Target, MoaD/ThiS family protein from Ignisphaera aggregans: MSSYRVSIIVKLTFLGHLKDIIGVKFLDIQISSKVKLGEFLRLALGMYPSLNRLLNNEGHITGEEVLVLINGIDINVFEDPYSELYIENSDEITFIPITHGGLTLLLG
Starting binder: VKDENEELIEQLIEFLNFLRENGDVGLGKSYIKAFQDLAKDVDDEDEKEEFEILASSMQRTIPVLEQRRARRKKEAQ

Structure prediction before any mutation:
């Protein structure tokens, strides 16, 4: 095993109805090096195209439909989370559905 | 008829957005207990997990928000 190579495993978790939209509750994403959040999400989208339900082509969260937590911290406290935050080994990213105006929640 | 748990989740998420935008940390700390109490009353394991994660998120996010606000105030002086 090479000591200079770092294997980075990041766990994505999808809560509520997102697990039905994505098809799984958890995804493990393997990347070769620490990257910024924006790059990480683009890589994940390339590996799992179903993520286009949550991410635009740049890997950014679309609209106000989803909260994103990195290790429990809401990324919206950062001015530019996609370029400020780095994704590292053992990070966990949690996606929580948000409903405004009740389009998806109010009528069953 | 809308499920009462679904309305409460929506209110809690809107509160997270309000906290993020307006920074009332004291109110945020009060809602941590409310999330934890709600988790105890919910029968559905997925909803229970959501409430627990939201409460934990508020606990972890508040110090980060406070640190970043203090930094911005210093930069504005």
């Amino acid at each position: 095993m090479s000591s200079y190579r770092v294997s980075i495993i990041v766990k994505l978790t999808f809560l509520g109805h997102l697990k039905d939209i994505i098809g799984v509750k958890f995804l493990d994403i393997q990347i070769s090096s620490k990257v910024k959040l924006g790059e990480f999400l683009r890589l994940a989208l390339g590996m799992y195209p179903s993520l286009n339900r949550l991410l635009n082509n740049e890997g950014h969260i679309t609209g106000e439909e989803v909260l994103v937590l990195i290790n429990g911290i809401d990324i919206n406290v950062f001015e530019d989370p996609y370029s400020e935050l780095y994704i590292e080994n053992s990070d966990e990213i949690t996606f929580i559905p948000i409903t405004h105006g009740g389009l998806t929640l109010l009528l069953g | 008829v809308k499920d009462e748990n679904e309305e409460l989740i929506e209110q809690l998420i809107e509160f997270l957005n309000f906290l993020r935008e307006n920074g009332d940390v004291g109110l945020g700390k009060s809602y941590i207990k409310a999330f934890q109490d709600l988790a105890k009353d919910v029968d559905d394991e997925d909803e229970k997990e959501e409430f627990e994660i939201l409460a934990s998120s508020m606990q972890r996010t508040i110090p980060v928000l406070e640190q970043r606000r203090a930094r911005r105030k210093k930069e504005a002086q």

The structures here are computed, and every statement about binding is read from those predictions; nothing was measured in a laboratory.

## First candidate: positions 14 and 68

The substitutions are E to M at position 14 and R to Q at position 68. Together they are predicted to bind worse than the starting binder, which remains the working design. In that design, E14 on helix 1 only grazes the target's H100. R68 on helix 3 does far more: it hydrogen-bonds to the backbone of V77, lies against V77 and F78, and pairs with the acids E79 and E84. The candidate has no confidently modelled placement, so its new contacts can't be read. A likely factor is that neutral glutamine cannot form arginine's salt bridges, but the two edits are not separated.

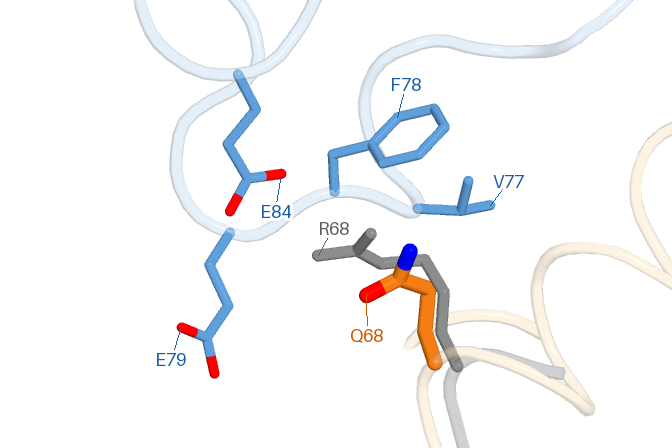
R to Q at position 68, with the old side chain gray, the new one orange and target residues V77, F78, E79 and E84 blue. These views use one predicted model apiece and draw its polar contacts as dashes; the text goes by what most predictions agree on, which may be fewer bonds.

## Second candidate: positions 12, 13 and 21

Three helix 1 substitutions come together: L to T at position 12, I to H at position 13 and E to N at position 21. This candidate is predicted to bind better, and it becomes the working design. The binder settles in a shifted pose. T12 now rests on the target's L103, where L12 had no steady contact. I13 had been packed on I98; H13 instead lightly touches E64. Position 21 faces no target residue before or after. On helix 3, T61 gains contact with V77. Histidine's polarity plausibly suits a neighbor like acidic E64, though the gain belongs to the set of three.

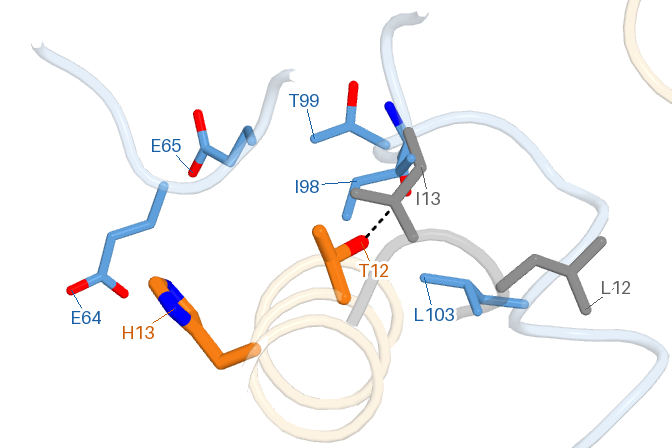
I to H at position 13 and L to T at position 12, with the old binder laid onto the new pose and target residues E64, E65, I98, T99 and L103 shown.

## Third candidate: positions 8, 51 and 57

Here L becomes F at position 8, F becomes V at position 51 and S becomes T at position 57. The combination is predicted to bind worse, so the working design is unchanged. F8 loses L8's light touch on L103 and T104, and V51 loses F51's contact with G102. T57 still sits against L69 but gives up the hydrogen bond from S57 to the backbone of G72. E10 picks up contacts with T99 and H100, while E50 loses its hydrogen bond to the backbone of G16. The smaller valine may simply reach less of the target than phenylalanine did; no single edit can be blamed.

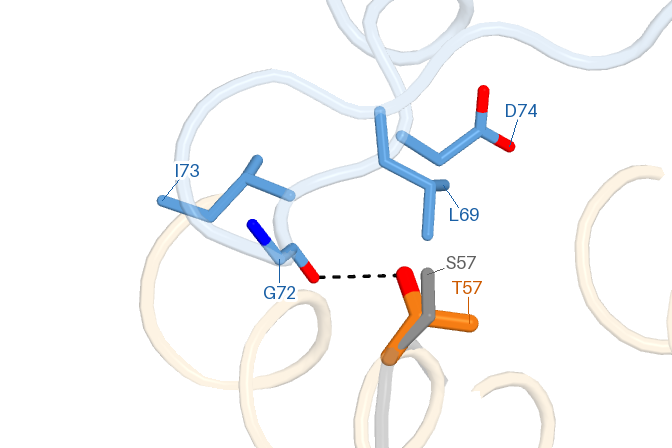
S to T at position 57, near target residues L69, G72, I73 and D74.

## Fourth candidate: positions 15, 38 and 65

The edits are F to K at position 15, L to F at position 38 and L to D at position 65. Predicted binding is worse, and the working design stays in place. F15 and L38, on helices 1 and 2, had covered the target's L103 and L105; neither replacement keeps a steady contact. D65 on helix 3 still lies against V77. A charged side chain is probably a poor partner for these oily residues, which would count against both K15 and D65, but the pose also moves and the three effects are mixed.

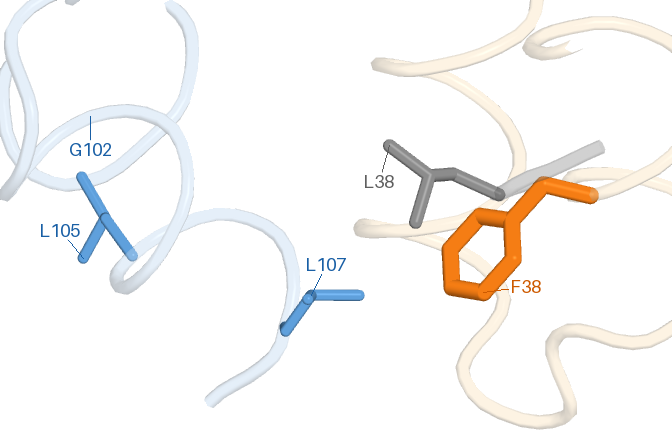
L to F at position 38, with target residues G102, L105 and L107.

## Fifth candidate: position 22

A single substitution, N to T at position 22 on helix 1, is predicted to bind far worse. The working design is kept. Neither N22 nor T22 has a steady contact with the target, yet the modelled pose shifts. The contacts do not explain so large a drop.

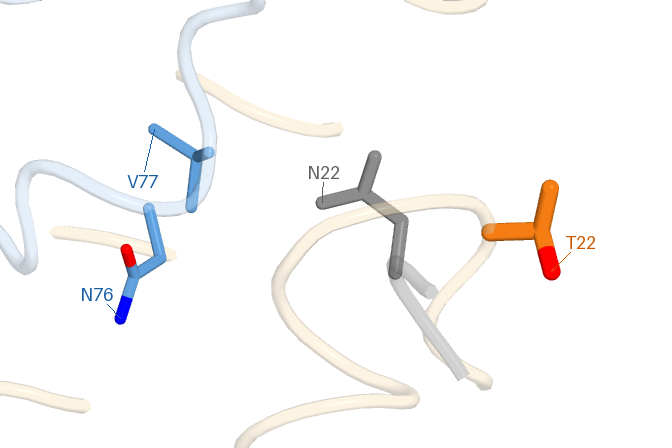
N to T at position 22, with target residues N76 and V77 nearby.

## Sixth candidate: position 68

R to K at position 68 is tried alone, and the prediction is far worse binding; R68 stays in the working design. K68 still lies against V77, but it loses the hydrogen bond to that residue's backbone, the contact with F78 and both salt bridges, to E79 and E84. Elsewhere L16 gains L67 and E50 loses L15. Lysine has the same charge as arginine, so charge alone does not seem to be enough here. Arginine's larger polar end may be what lets it serve several partners at once.

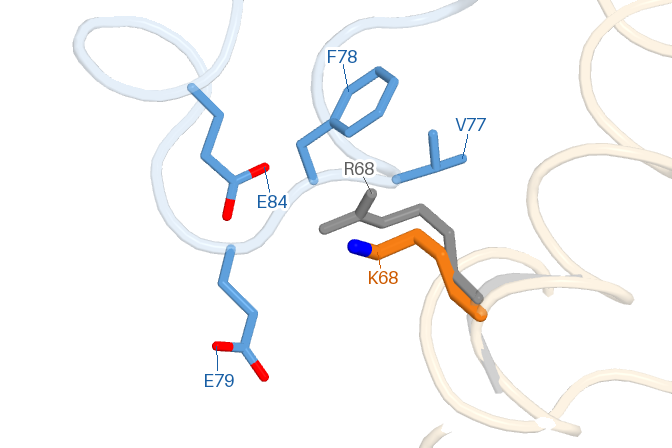
R to K at position 68, beside target residues V77, F78, E79 and E84.

## Seventh candidate: position 5

The substitution is N to Q at position 5, near the start of helix 1. It is predicted to bind better and is carried forward as the new working design. Position 5 has no steady target contact with either residue. Farther along the helix, R20 gains a hydrogen bond to N76, while T61 loses its contact with V77. These small changes leave the improvement largely unexplained.

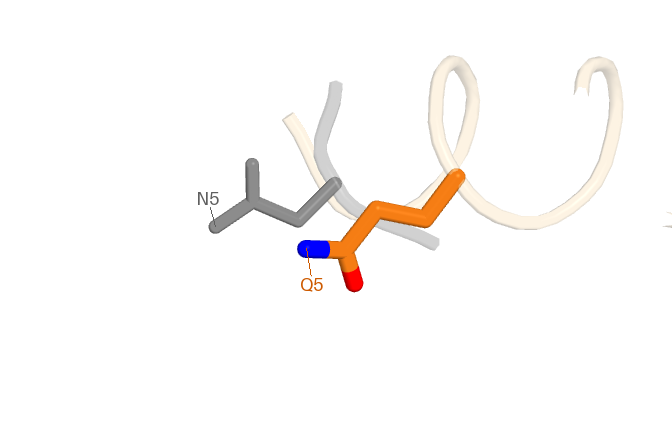
N to Q at position 5, where no target residue is close enough to be drawn.

## Eighth candidate: positions 19, 60 and 61

L to V at position 19, R to E at position 60 and T to L at position 61 are made together. The result is predicted to bind far worse, and the working design does not change. L19 had packed against D74, N76 and V77. R60 had hydrogen-bonded to the backbone of N71 and covered G72, and T61 had hydrogen-bonded to the backbone of D74. With no trustworthy pose for the candidate, the replacements' contacts are unknown. Leucine cannot make T61's side-chain hydrogen bond, which may be part of the cost.

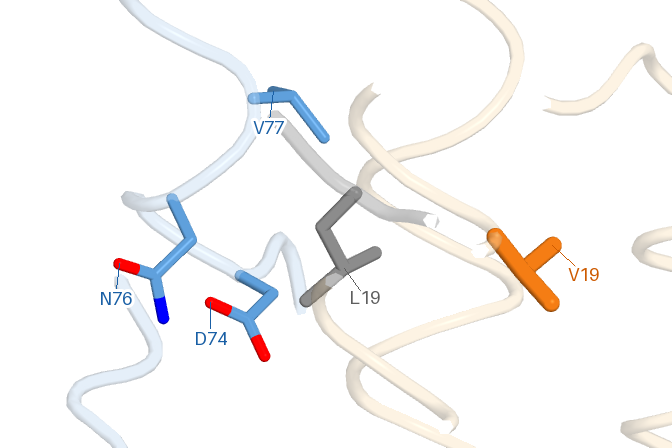
L to V at position 19, with the variant laid onto the earlier design's pose near target residues D74, N76 and V77.

## Ninth candidate: positions 19, 47 and 57

This time the edits are L to Y at position 19, E to K at position 47 and S to N at position 57. Binding is predicted to be far worse, leaving the working design as it was. L19 again stands to lose its packing on D74, N76 and V77, and S57 its contact with L69 and its hydrogen bond to the backbone of G72. E47 had only brushed H100. The model gives no dependable placement, so the contacts cannot show which edit matters. Tyrosine's greater bulk at position 19 is one possible problem.

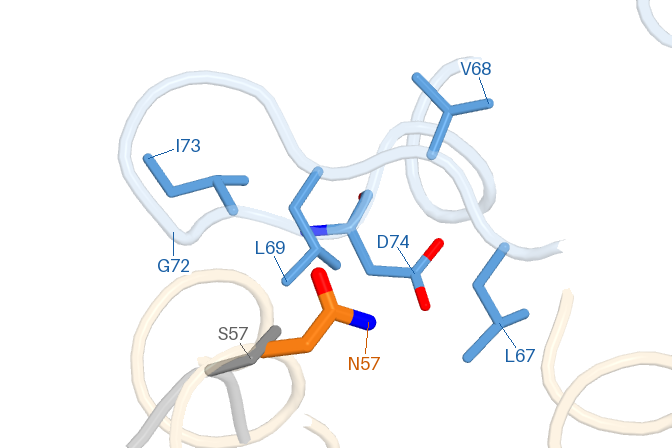
S to N at position 57, with the variant laid onto the earlier design's pose near target residues L67, V68, L69, G72, I73 and D74.

## Tenth candidate: positions 8, 31 and 51

The substitutions are L to F at position 8, Y to V at position 31 and F to T at position 51. Compared with the working design, which is retained, this one is predicted to bind far worse. L8 had by now packed on T99, H100 and L103; F8 holds none of them. T51 loses F51's contact with G102, whereas V31 still reaches L106. The pose shifts, and F15 and L38 lose L67 and L105. Threonine is smaller and more polar than phenylalanine, which may weaken position 51, but the blame is shared.

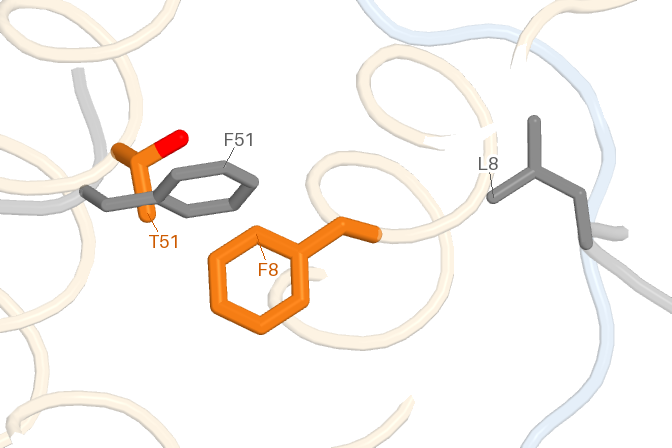
L to F at position 8 and F to T at position 51, with the old binder laid onto the new pose and no target residue close enough to be drawn.

## Eleventh candidate: positions 53, 60 and 64

Three helix 3 residues change: I to M at position 53, R to S at position 60 and V to L at position 64. The candidate is predicted to bind far worse, and the working design stands. M53 actually touches more, adding L69 and I96 to L15. S60, however, only grazes G72 and I73 and lacks R60's hydrogen bond to the backbone of N71. L64 keeps I73 but loses F78. Hydrogen bonds from R20 and T61 also disappear, as does R68's salt bridge with E84. Serine is probably too short to replace arginine's reach, though the edits were not tested apart.

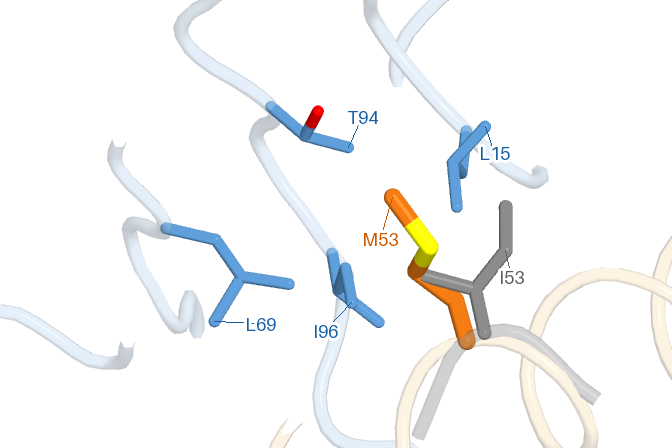
I to M at position 53, among target residues L15, L69, T94 and I96.

## Twelfth candidate: positions 53 and 65

I to L at position 53 is paired with L to D at position 65. The pair is predicted to bind far worse, so the working design remains. I53 had packed on L15 and L65 on V77, both oily contacts. No confident pose is available to show what replaces them. An acid facing V77 is the more suspect change on polarity grounds, but the pair does not prove it.

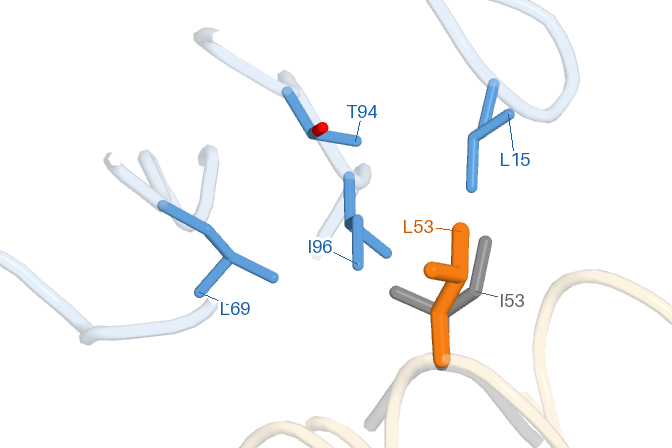
I to L at position 53, among target residues L15, L69, T94 and I96.

## Thirteenth candidate: position 10

E to D at position 10 on helix 1 is a lone edit that keeps the negative charge and shortens the side chain. It is predicted to bind worse, and E10 is kept. Neither residue has a steady contact with the target. Nearby, L8 trades T99 for L107, and R20 loses its hydrogen bond to N76. That loss may contribute, but how position 10 causes it is unclear.

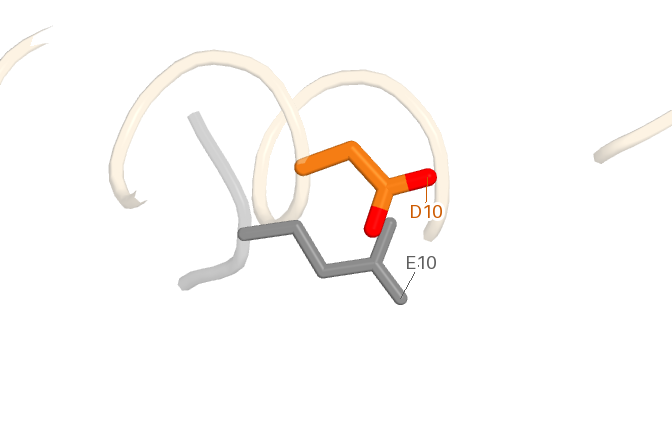
E to D at position 10, where no target residue is close enough to be drawn.

## Fourteenth candidate: position 46

D to Q at position 46 on helix 3 is also made alone. Predicted binding falls far below that of the working design, which keeps D46. The aspartate had formed a salt bridge with the target's K19; Q46 only skims G16 and K19. The likely reason is charge, since neutral glutamine cannot pair with lysine as an acid does. L8 and L38 also lose contacts with T99 and L105.

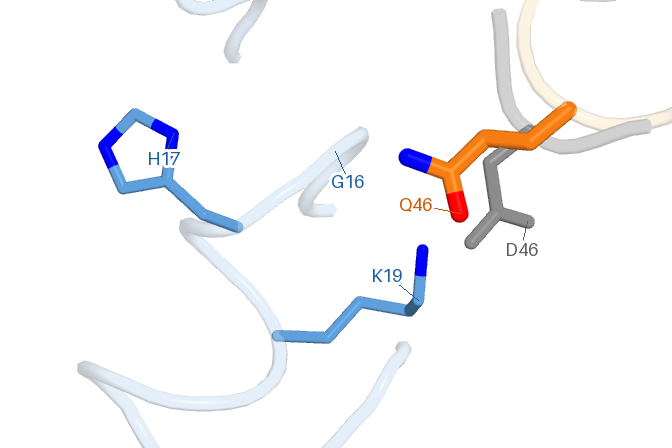
D to Q at position 46, beside target residues G16, H17 and K19.

## Fifteenth candidate: positions 11, 50 and 51

The edits are Q to L at position 11, E to I at position 50 and F to Y at position 51. This candidate is predicted to bind about as well as the working design, which is not replaced. Q11 had hydrogen-bonded to the backbone of T104 and L106, and L11 has no steady contact. I50 gives up E50's hydrogen bond to the backbone of G16 but packs on L15, I96 and P97. Y51 loses G102. Oily contacts at position 50 may offset some of the polar losses, though the pose shift blurs the accounting.

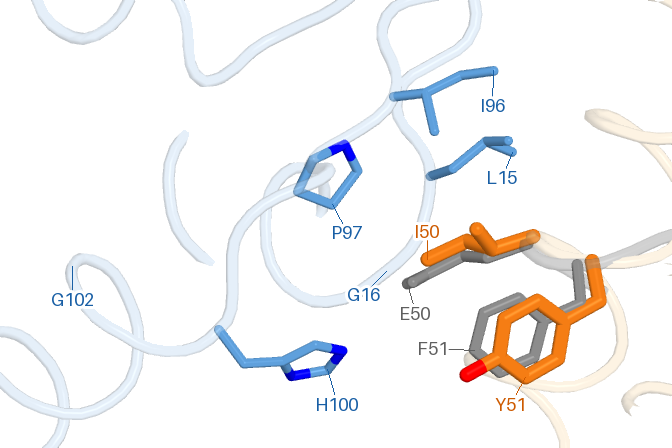
E to I at position 50 and F to Y at position 51, near target residues L15, G16, I96, P97, H100 and G102.

## Sixteenth candidate: position 50

Now E to F at position 50 stands alone, and it is predicted to bind far worse. E50 remains in the working design. F50 packs on I96 and P97 but loses L15, G16 and the hydrogen bond to the backbone of G16. The pose shifts, and L8, T12 and F15 each lose a contact. Since isoleucine also lacked that hydrogen bond, its loss may not be the whole story; the bulk of the aromatic ring may add to the cost.

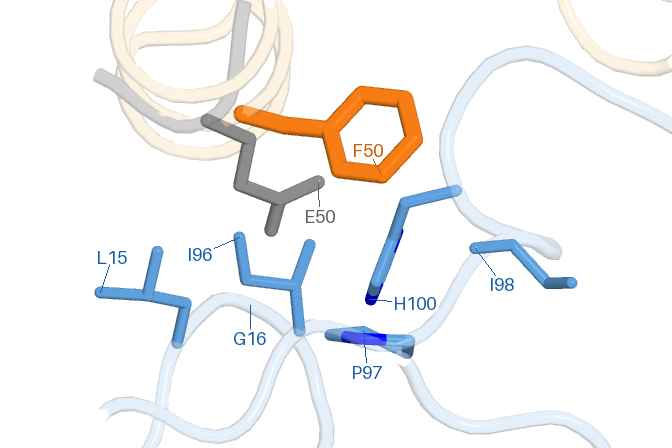
E to F at position 50, near target residues L15, G16, I96, P97, I98 and H100.

## Seventeenth candidate: position 72

R to M at position 72, near the end of helix 3, is predicted to bind worse, and the working design is kept. R72 had made a salt bridge with E79 and a hydrogen bond to the backbone of V77. M72 has no steady contact. Methionine has no charge to offer E79, which probably accounts for part of the loss.

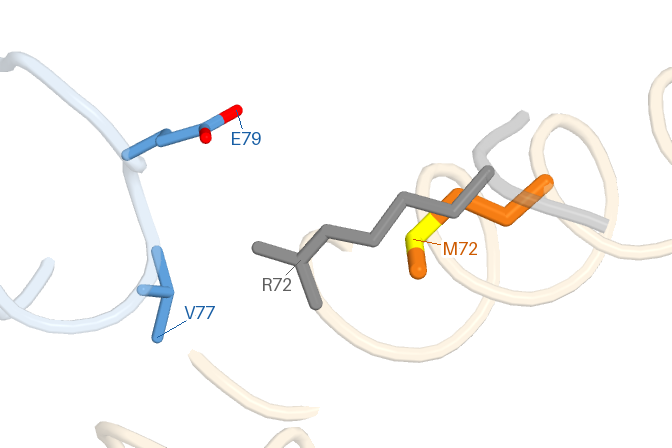
R to M at position 72, beside target residues V77 and E79.

## Eighteenth candidate: positions 20 and 51

R to H at position 20 comes with F to L at position 51. The two are predicted to bind worse, and neither is carried forward. H20 still lies against N76 but loses R20's hydrogen bond to it, and L51 loses F51's contact with G102. The pose shifts: H13 gains I98 and L16 gains L67, while L8, T12 and F15 lose contacts. Histidine's smaller size may limit its reach, but the edits cannot be told apart.

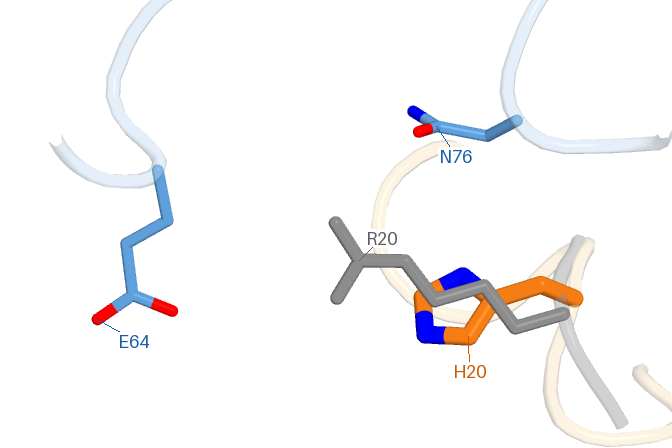
R to H at position 20, near target residues E64 and N76.

## Nineteenth candidate: positions 8 and 64

The substitutions are L to A at position 8 and V to I at position 64. They are predicted to bind better together, and both enter the working design. A8 merely grazes T99, where L8 had packed on T99, H100 and L103. I64 keeps I73 but not F78. R60, T61 and R68 each lose a contact too. Fewer contacts accompany a better prediction, so the contacts do not explain this result.

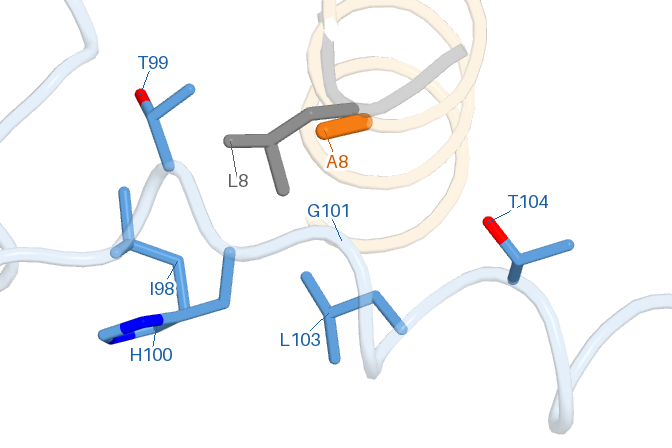
L to A at position 8, near target residues I98, T99, H100, G101, L103 and T104.

This last working design is the best overall, and it is predicted to bind far better than the starting binder. It carries six changes: N5Q, L8A, L12T, I13H, E21N and V64I.

Best design: VKDEQEEAIEQTHEFLNFLRNNGDVGLGKSYIKAFQDLAKDVDDEDEKEEFEILASSMQRTIPILEQRRARRKKEAQ

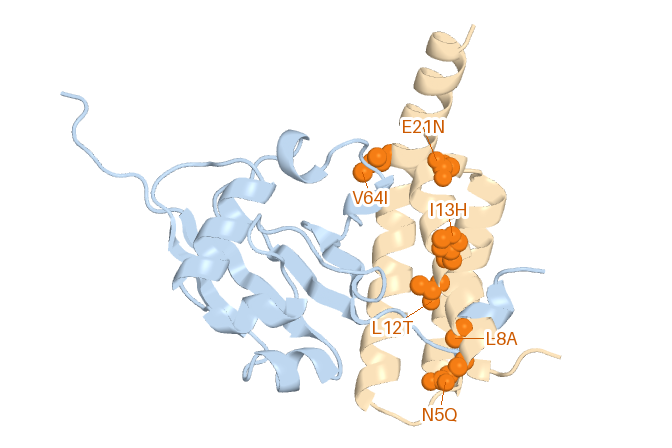
The whole complex of the best design, with the target pale blue, the binder pale orange and the side chains that differ from the start as orange spheres.

## What this target wants from a binder

The predictions favor a binder whose third helix matches charges along the target. An acid at position 46 faces K19, and the change to glutamine alone was costly. E49 pairs with K25 in the same way, though it was never varied. Arginine is favored at position 68, where lysine alone did much worse, and at position 72, where it meets E79.

Between these charges, the predictions favor oily side chains: I53 on L15, L54 on I96, I64 on I73 and L65 on V77. On helix 2, Y31, A34, F35 and L38 cover the target's L103, L105, L106 and L107. Aspartate at position 65 appeared only in poorer candidates, always with other edits. At position 64, isoleucine came with a gain and leucine with a loss, again in company.

Position 50 favors glutamate over phenylalanine; isoleucine remains open, having matched the working design only within a set of three. On helix 1, L19 and R20 hold the region around N76, and H13 hydrogen-bonds to E64 in the best design. Phenylalanine at position 8 accompanied two losses, while alanine accompanied a gain.

Finally, caution is favored even away from the contacts. Changes at positions 5, 10 and 22 touched nothing steadily, yet each shifted the prediction, for reasons the contacts do not show.